Student: How does the starting nanobody sit on its target, Replication protein O from Pseudomonadota?

Target sequence: MNTRAAVAPGITAELLLEVFDLPVSFHRCLVPITGGVTAALMLSQAIWTTQAIDRAANGWFSKSQDQWTDETGLSRWEQETARRALRSAGFLEERRVGMPAKLWFRVRPEAVWRALQAHTPADRR

Starting nanobody: QLQLVESGGGLVQAGGSMRLSCAASRNIRFMMVGWHRQAPGKQRELVAKIYSVFTSYADSVKGRFTISRDNTKNTVYLQMNSLKVEDTAVYYCAAKSSGTRETYWGQGTQVTVSS

Structure prediction before any mutation:
Amino acid sequence: MNTRAAVAPGITAELLLEVFDLPVSFHRCLVPITGGVTAALMLSQAIWTTQAIDRAANGWFSKSQDQWTDETGLSRWEQETARRALRSAGFLEERRVGMPAKLWFRVRPEAVWRALQAHTPADRR
Amino acid sequence: QLQLVESGGGLVQAGGSMRLSCAASRNIRFMMVGWHRQAPGKQRELVAKIYSVFTSYADSVKGRFTISRDNTKNTVYLQMNSLKVEDTAVYYCAAKSSGTRETYWGQGTQVTVSS
Repeated sequence: MNTRAAVAPGITAELLLEVFDLPVSFHRCLVPITGGVTAALMLSQAIWTTQAIDRAANGWFSKSQDQWTDETGLSRWEQETARRALRSAGFLEERRVGMPAKLWFRVRPEAVWRALQAHTPADRR
Repeated sequence: QLQLVESGGGLVQAGGSMRLSCAASRNIRFMMVGWHRQAPGKQRELVAKIYSVFTSYADSVKGRFTISRDNTKNTVYLQMNSLKVEDTAVYYCAAKSSGTRETYWGQGTQVTVSS
């Protein structure tokens, strides 16, 4: 027996938005320079994470596979593919540090900026 | 949809400690949450912020203030130690999610540090 049995409305889009967790988002402008939505999402989340770390870290942060999944919904395979694309493009550096080794990431904002400018020439503003 | 309520402020002597709480009306696990403060006649300034396990602090509070979160209670804390008169301000909790320009603000809690 529901304590609020008098309220059983049809499922609406508004109701769904009230009960969903908070969305994660990505920047659409990153899709053409990263090769896809999954890579754009990972890069967007990396940039977001960078804003929260101390300046002394010089942009480096550690994030586990489970943390990436938890924050973005990306599967392990999607993460591996996105990481490969982002490394190849020069947008996200990786290092393994420590014992046991942890995977560390750093965004290269200047590389991302150059790729965006090359994709959207200034004469198109 | 998101409501933030600060608590824990009050009067404290210089050198003392105080812990502020920011209780959220829904899950803020994936939000960036910050404490800001505004002293009379001054602009609001960021004091500390937390996202996931990552934290950062304004230079004026490093080593004295610690931001933390308890996701099971949807609450973010600001532990303030070695308080100074210049820490006197209204402290605001703010939260935002990735990719949005909107920031959700609490109502603020007064912290007054007397000499």

Tutor: All structures and binding effects here are predicted by computation, not measured in a laboratory. Numbering runs sequentially along each chain, without an antibody scheme.

The binder lies across a helical surface and its neighbouring loops. In CDR1, Arg29 forms a salt bridge with target Asp70, Phe30 rests against target Asp70 and Glu71, Met31 meets target Leu22, and Met32 covers target Trp48, Gln51 and Ala52. In CDR2, Lys49 hydrogen-bonds to the backbone of target Gln51, Tyr51 bonds to target Gln45 and Glu71, and Phe54 occupies a mostly nonpolar patch. From CDR3, Lys96 and Ser98 lean on target Trp48, while framework Lys62 pairs with target Asp54.

Each step alters the parent sequence, meaning the best binder so far.

Student: The first step is p.Ser97Met + p.Ser98Trp. Ser97 only grazes target Trp48, while Ser98 rests on it and bonds through its own backbone to target Ser25. What happens?

Tutor: The variant ranks far lower, so the parent sequence stays. No reliable pose emerges. Tryptophan may be too bulky here, but this step cannot separate the substitutions.

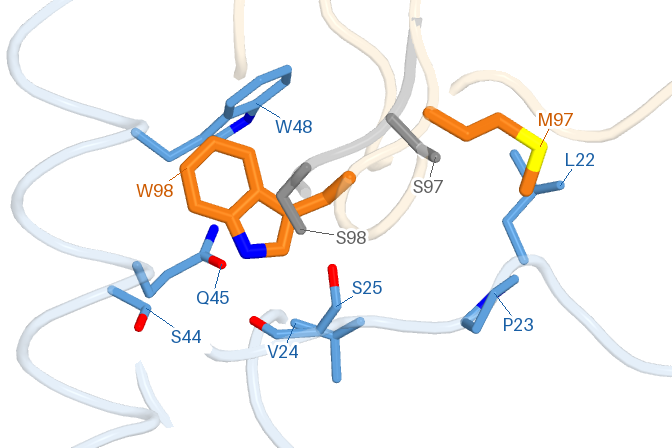
Binder p.Ser97Met + p.Ser98Trp overlaid on the parent pose near target Ser25 and Trp48, with old side chains gray, new ones orange and target residues blue. Each close-up shows one of several predicted models, with close polar atoms joined by dashes; the discussion ignores those that don't recur across predictions.

Student: What about p.Ser98Gln + p.Gly99Ala? Ser98 contacts target Ser25 and Trp48, and Gly99 just brushes that serine.

Tutor: This ranks higher and becomes the parent sequence. Gln98 keeps the old contacts and adds a hydrogen bond to the backbone of target Ser25, while Ala99 settles against target Pro23. The longer polar side chain, the added methyl group or both could be responsible.

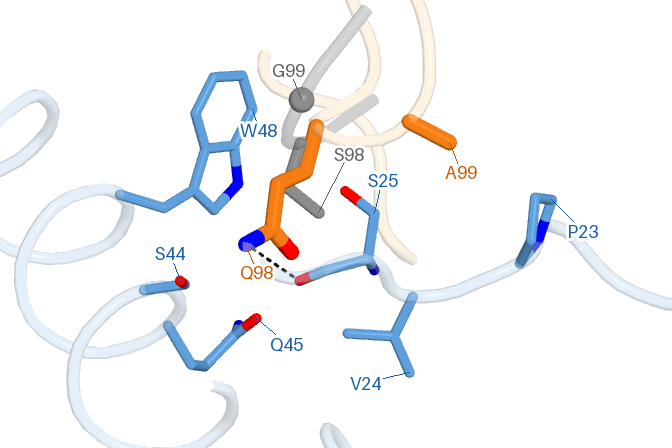
Binder p.Ser98Gln + p.Gly99Ala beside target Pro23, Ser25 and Trp48.

Student: With Ala99 against target Pro23, how does p.Ala99Lys fare?

Tutor: It brings a predicted loss, and alanine stays. Lysine still meets the proline, so the contacts offer no clear explanation. Perhaps a long, charged chain suits that nonpolar ring less well than a methyl does.

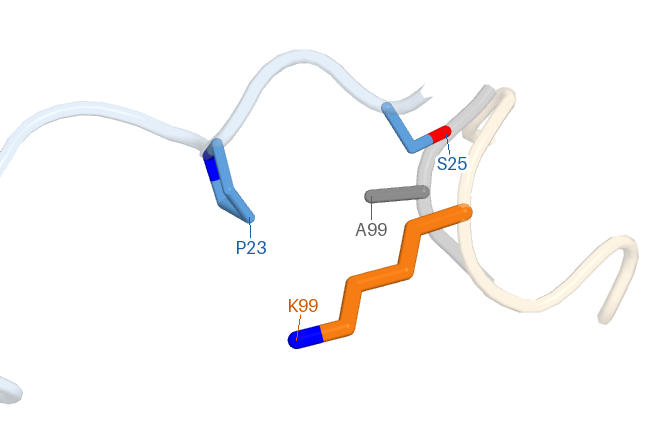
Binder p.Ala99Lys near target Pro23 and Ser25.

Student: Phe30 lies against target Asp70 and Glu71. What does p.Phe30Tyr do?

Tutor: The ranking hardly moves, so Phe30 is kept. Tyrosine hydrogen-bonds to the side chain and backbone of target Asp70 but leaves Glu71, and binder Tyr51 picks up contact with target Thr49. The new bonds may merely repay the cost of displacing water.

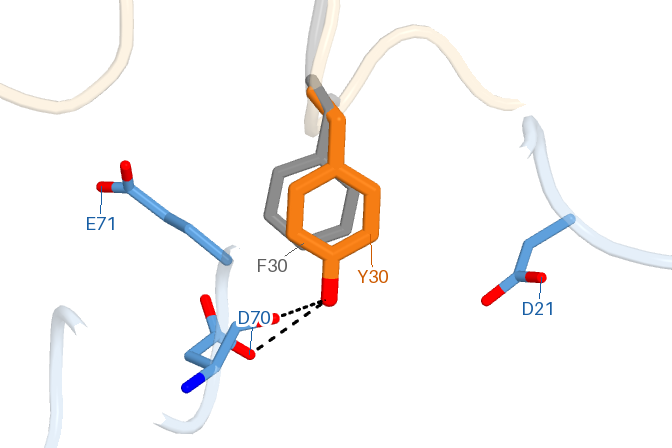
Binder p.Phe30Tyr with target Asp21, Asp70 and Glu71.

Student: Next is p.Asn27Pro + p.Phe54Arg. Asn27 skims target Leu22, and Phe54 covers target Thr49, Ala52, Ile53 and Phe61.

Tutor: The predicted loss is large, and both are dropped. The binder cannot be placed with confidence. Proline could distort CDR1, or arginine's charge could be unwelcome on the nonpolar patch.

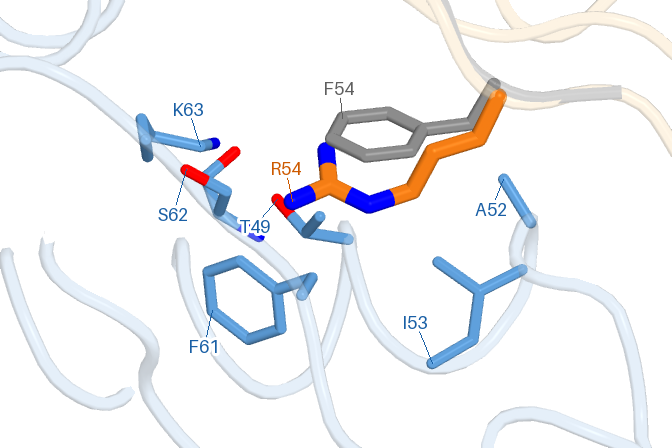
Binder p.Phe54Arg overlaid on the parent pose near target Thr49, Ala52, Ile53 and Phe61.

Student: Arg26 hydrogen-bonds to the backbone of target Glu18. How about p.Arg26Trp?

Tutor: It ranks far lower, leaving Arg26 in place. There is no dependable pose to inspect, but a rigid ring plausibly cannot reproduce the reach of arginine's flexible hydrogen-bond donor.

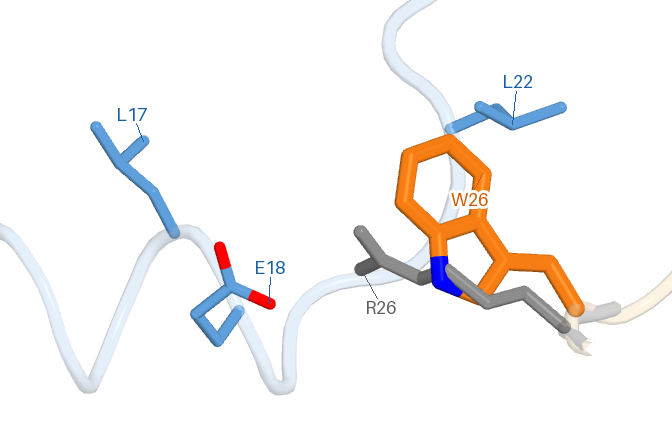
Binder p.Arg26Trp superimposed on the parent pose beside target Leu17, Glu18 and Leu22.

Student: Back at Phe30, which meets target Asp70 and Glu71, what comes of p.Phe30His?

Tutor: It ranks about level and is not adopted. Histidine rests on target Asp70 and bonds to its backbone. Elsewhere, binder Tyr51 gains contact with target Thr49, and binder Gln98 with target Val24 and Ser25. The position seems to accept different rings without rewarding extra bonds.

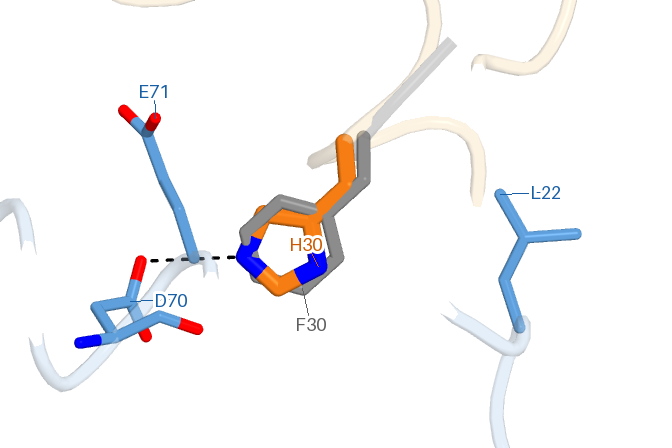
Binder p.Phe30His near target Leu22, Asp70 and Glu71.

Student: Tyr51 bonds to target Gln45 and Glu71 and presses against Trp48. What follows from p.Tyr51His?

Tutor: A large predicted loss, so tyrosine remains. The variant's placement is uncertain. Histidine is shorter and probably cannot reach those polar partners while covering the tryptophan.

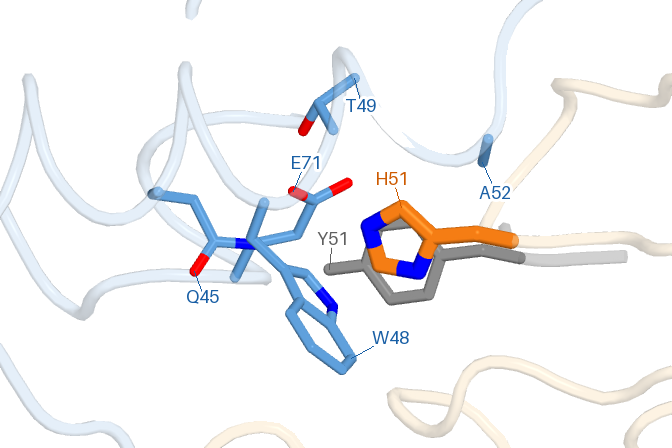
Binder p.Tyr51His among target Gln45, Trp48 and Glu71.

Student: And p.Met32Leu + p.Ser56His? Met32 spans target Trp48, Gln51 and Ala52, while Ser56 lightly touches target Ala52, Ile53 and Asp54.

Tutor: The pair ranks far lower and is discarded. Leu32 retains only target Trp48, and His56 makes little contact. Although binder Tyr51 gains target Thr49, binder Phe54 loses target Ala52, and the salt bridge from binder Lys62 to target Asp54 disappears. Branched leucine may lack methionine's reach, or histidine may unsettle its neighbours.

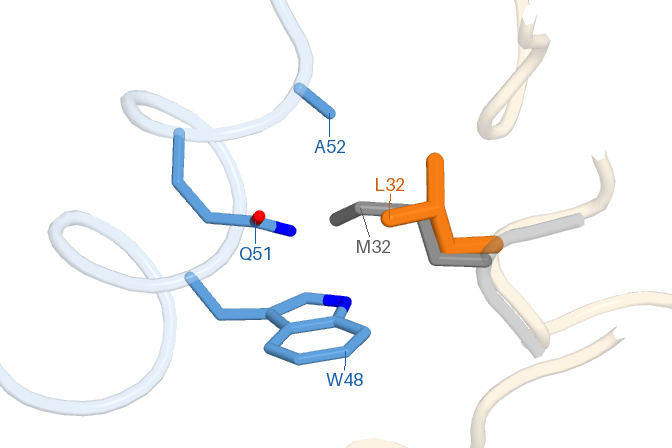
Binder p.Met32Leu facing target Trp48, Gln51 and Ala52.

Student: How does p.Arg29Tyr + p.Ala99Ser compare? Arg29 pairs with target Asp70, and Ala99 sits on target Pro23.

Tutor: It ranks far below the parent sequence, which stands. No trustworthy pose results. Tyrosine cannot form the salt bridge, and serine makes a nonpolar contact polar, so either could contribute.

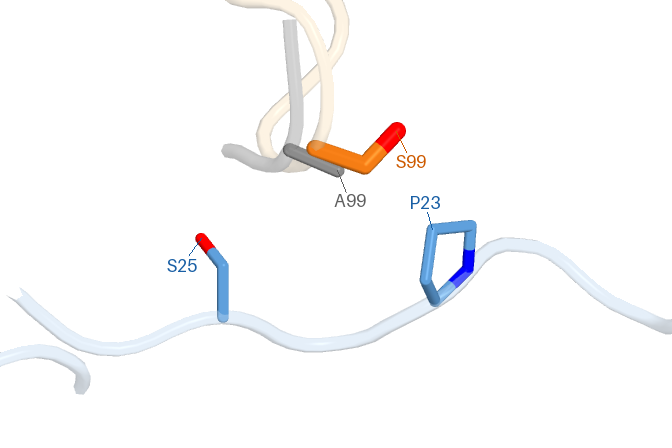
Binder p.Ala99Ser overlaid on the parent pose by target Pro23 and Ser25.

Student: Ser97 has only glancing contact with target Leu22 and Trp48. What does p.Ser97Met do alone?

Tutor: The ranking is essentially unchanged, and serine stays. Methionine engages those residues just as faintly, while binder Ala99 slips off target Pro23. This points to Trp98 as the likelier problem in the first step, although the parent sequence has since changed.

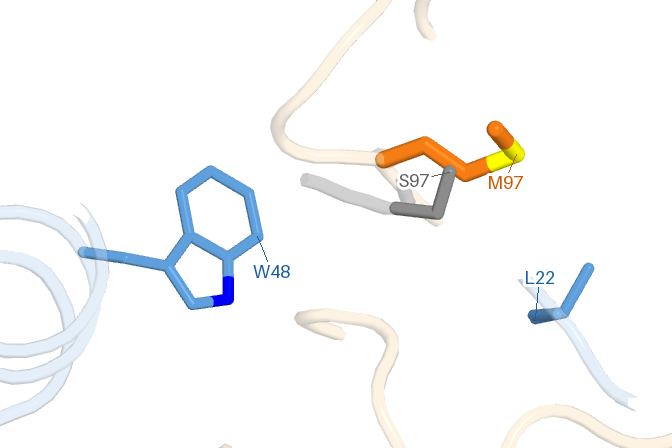
Binder p.Ser97Met beside target Leu22 and Trp48.

Student: Met31 leans on target Leu22. What about p.Met31Val?

Tutor: Neither a gain nor a loss is predicted, so Met31 is retained. The shorter valine scarcely reaches the leucine, while binder Arg26 gains a bond to the backbone of target Phe20. Either the methionine contact matters little or the new bond offsets it.

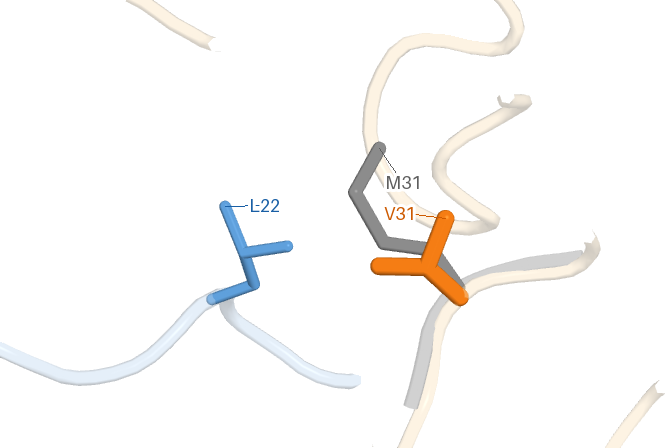
Binder p.Met31Val next to target Leu22.

Student: How does p.Tyr51Arg fare, given tyrosine's contacts with target Gln45, Trp48 and Glu71?

Tutor: It ranks far lower and is set aside, with no convincing pose. Arginine could in principle pair with the glutamate, but this result and the histidine one suggest that the site needs tyrosine's particular arrangement of ring and hydroxyl.

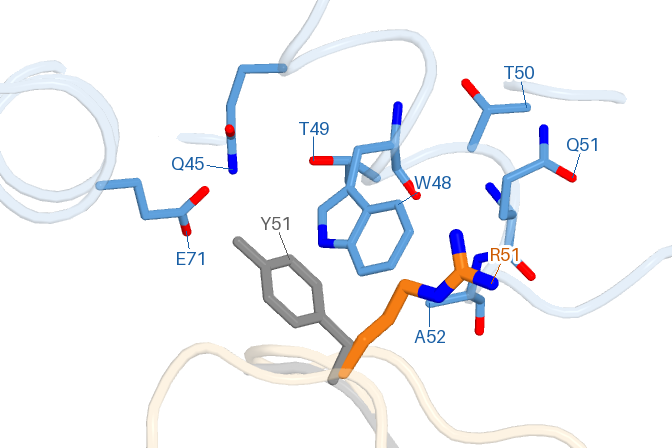
Binder p.Tyr51Arg superimposed on the parent pose among target Gln45, Trp48 and Glu71.

Student: Phe54 lies over target Thr49, Ala52, Ile53 and Phe61. What happens with p.Phe54Tyr?

Tutor: There is a predicted gain, and Tyr54 joins the parent sequence. The ring keeps its contacts, and the hydroxyl bonds to the backbone of target Ser62. The likely advantage is a polar anchor on a strand, added without giving up nonpolar packing.

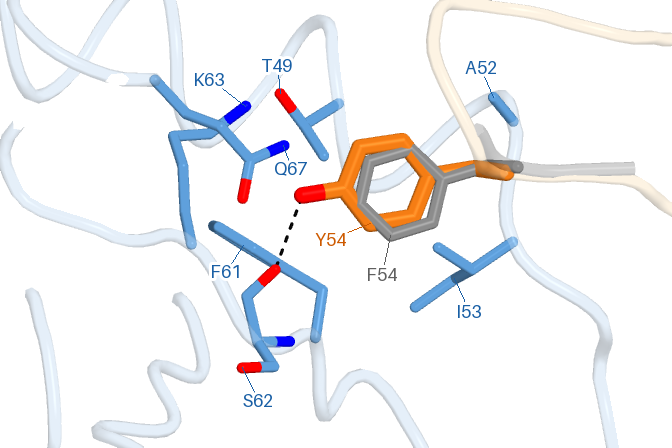
Binder p.Phe54Tyr with target Thr49, Ile53, Phe61 and Ser62.

Student: Next comes p.Met32Asn + p.Ser56Arg. Met32 still covers target Trp48, Gln51 and Ala52, and Ser56 grazes target Ala52, Ile53 and Asp54.

Tutor: That gives a large predicted loss, and neither is kept. Asn32 holds only target Trp48. Arg56 reaches target Ile53 but brings its positive charge close to target Arg55. Reduced packing and repulsion are both plausible causes. Both steps that replace Met32 also replace Ser56, so their effects remain entangled.

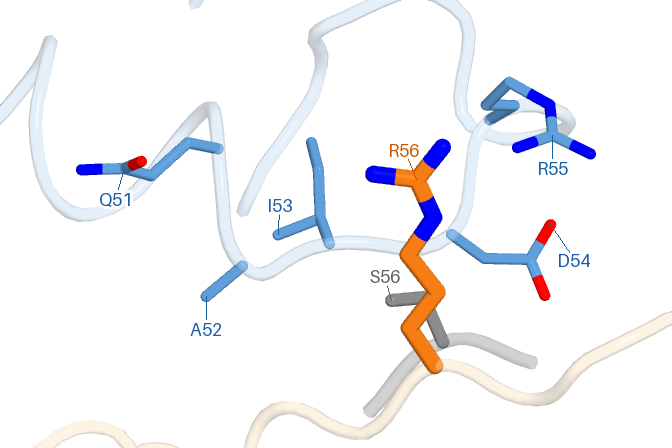
Binder p.Ser56Arg near target Ile53, Asp54 and Arg55.

Student: Arg29 makes the salt bridge to target Asp70. How does p.Arg29Gln rank?

Tutor: Far lower, so arginine stays. Glutamine, shorter and neutral, finds no lasting contact with the target. This single substitution suggests that the salt bridge matters greatly, and its removal could also explain the loss in the step containing Tyr29.

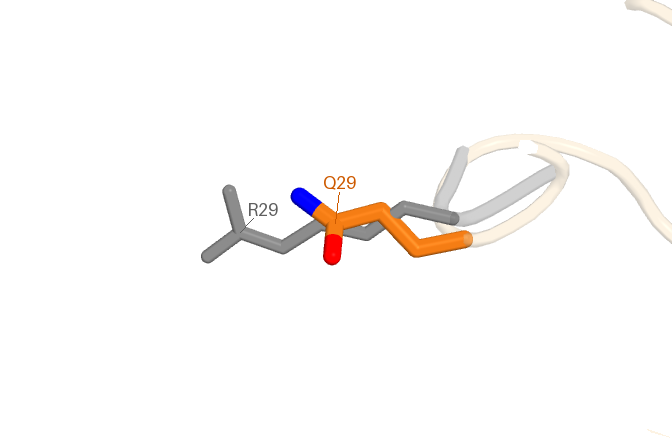
Binder p.Arg29Gln, with the old binder overlaid on the new pose and no target residue near enough to draw.

Student: With Tyr54 present, what does p.Phe30Tyr do? Phe30 still rests on target Asp70 and Glu71.

Tutor: Again it roughly ties, and Phe30 remains. Tyrosine bonds to target Asp70 and lies against it, but gives up Glu71, apparently an even trade.

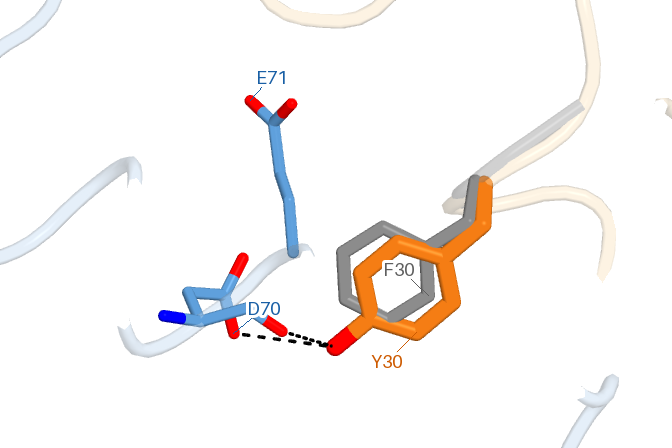
Binder p.Phe30Tyr beside target Asp70 and Glu71.

Student: Ser52 only just reaches target Gln67 and Glu71. What about p.Ser52Tyr?

Tutor: The variant ranks higher and takes over as the parent sequence. Tyr52 spreads across target Gln67, Asp70 and Glu71 and hydrogen-bonds to the aspartate. Binder Ser56 also settles against target Ile53. The ring probably fills space along the helix that serine leaves empty.

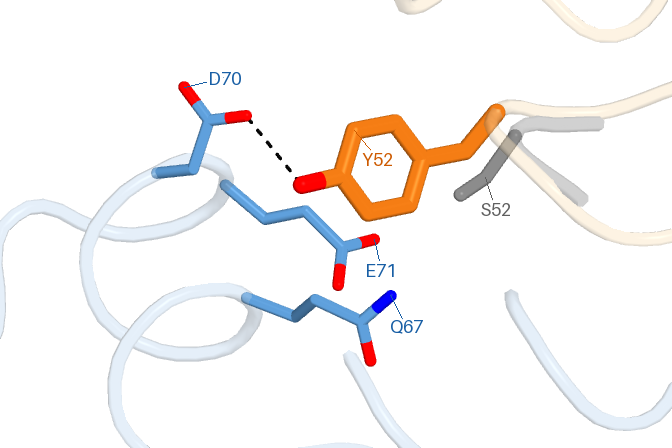
Binder p.Ser52Tyr facing target Gln67, Asp70 and Glu71.

Student: Ser97 brushes target Trp48. How does p.Ser97Thr compare?

Tutor: It ranks about the same and is not carried forward. Threonine meets target Leu22, and binder Gln98 gains a bond to the backbone of target Ser25. Given the similar outcome with methionine, this side chain seems to contribute little.

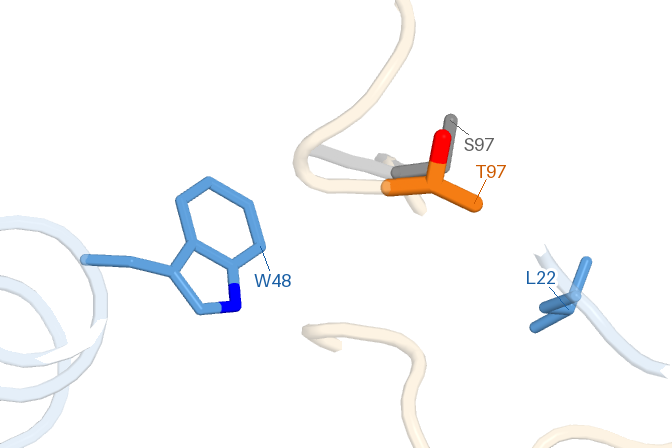
Binder p.Ser97Thr near target Leu22 and Trp48.

Student: Which design ranks highest overall?

Tutor: The one carrying p.Ser52Tyr + p.Phe54Tyr + p.Ser98Gln + p.Gly99Ala. It ranks far higher than the start, and its interface is predicted with confidence.

Final nanobody: QLQLVESGGGLVQAGGSMRLSCAASRNIRFMMVGWHRQAPGKQRELVAKIYYVYTSYADSVKGRFTISRDNTKNTVYLQMNSLKVEDTAVYYCAAKSQATRETYWGQGTQVTVSS

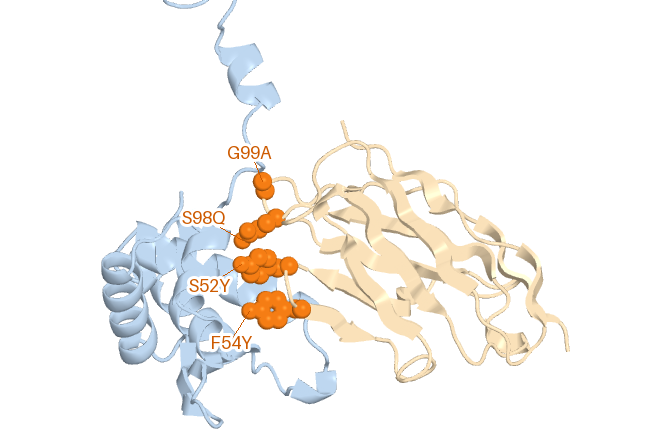
The whole final complex, with the target pale blue, the binder pale orange and side chains that differ from the start as orange spheres.

Student: So what does this target want from a binder?

Tutor: The predictions favor tyrosines in CDR2 that both pack and hydrogen-bond. Tyr51 links target Gln45, Trp48 and Glu71, and Tyr52 covers the helix around target Asp70. Tyr54 lies on the patch around target Ile53 and Phe61, bonding in the final model to target Ser62 and Lys63.

In CDR1, they favor Arg29 opposite target Asp70, and arginine over tryptophan at binder position 26. Flexible Met32 and small Ser56 are best kept together, and the final model retains the salt bridge from binder Lys62 to target Asp54. In CDR3, Gln98 with Ala99 is the preferred pair, though its contacts shift: the glutamine ends up against target Trp48 and bonded to the backbone of target Ser44.

Binder positions 30, 31 and 97 tolerate the replacements tried singly, and added contacts there bring no predicted gain. The predictions argue against replacing binder Tyr51, removing the charge at 29 or placing lysine at 99. Less certainly, because the evidence comes from paired substitutions, they also discourage tryptophan at 98 and arginine at 54 or 56.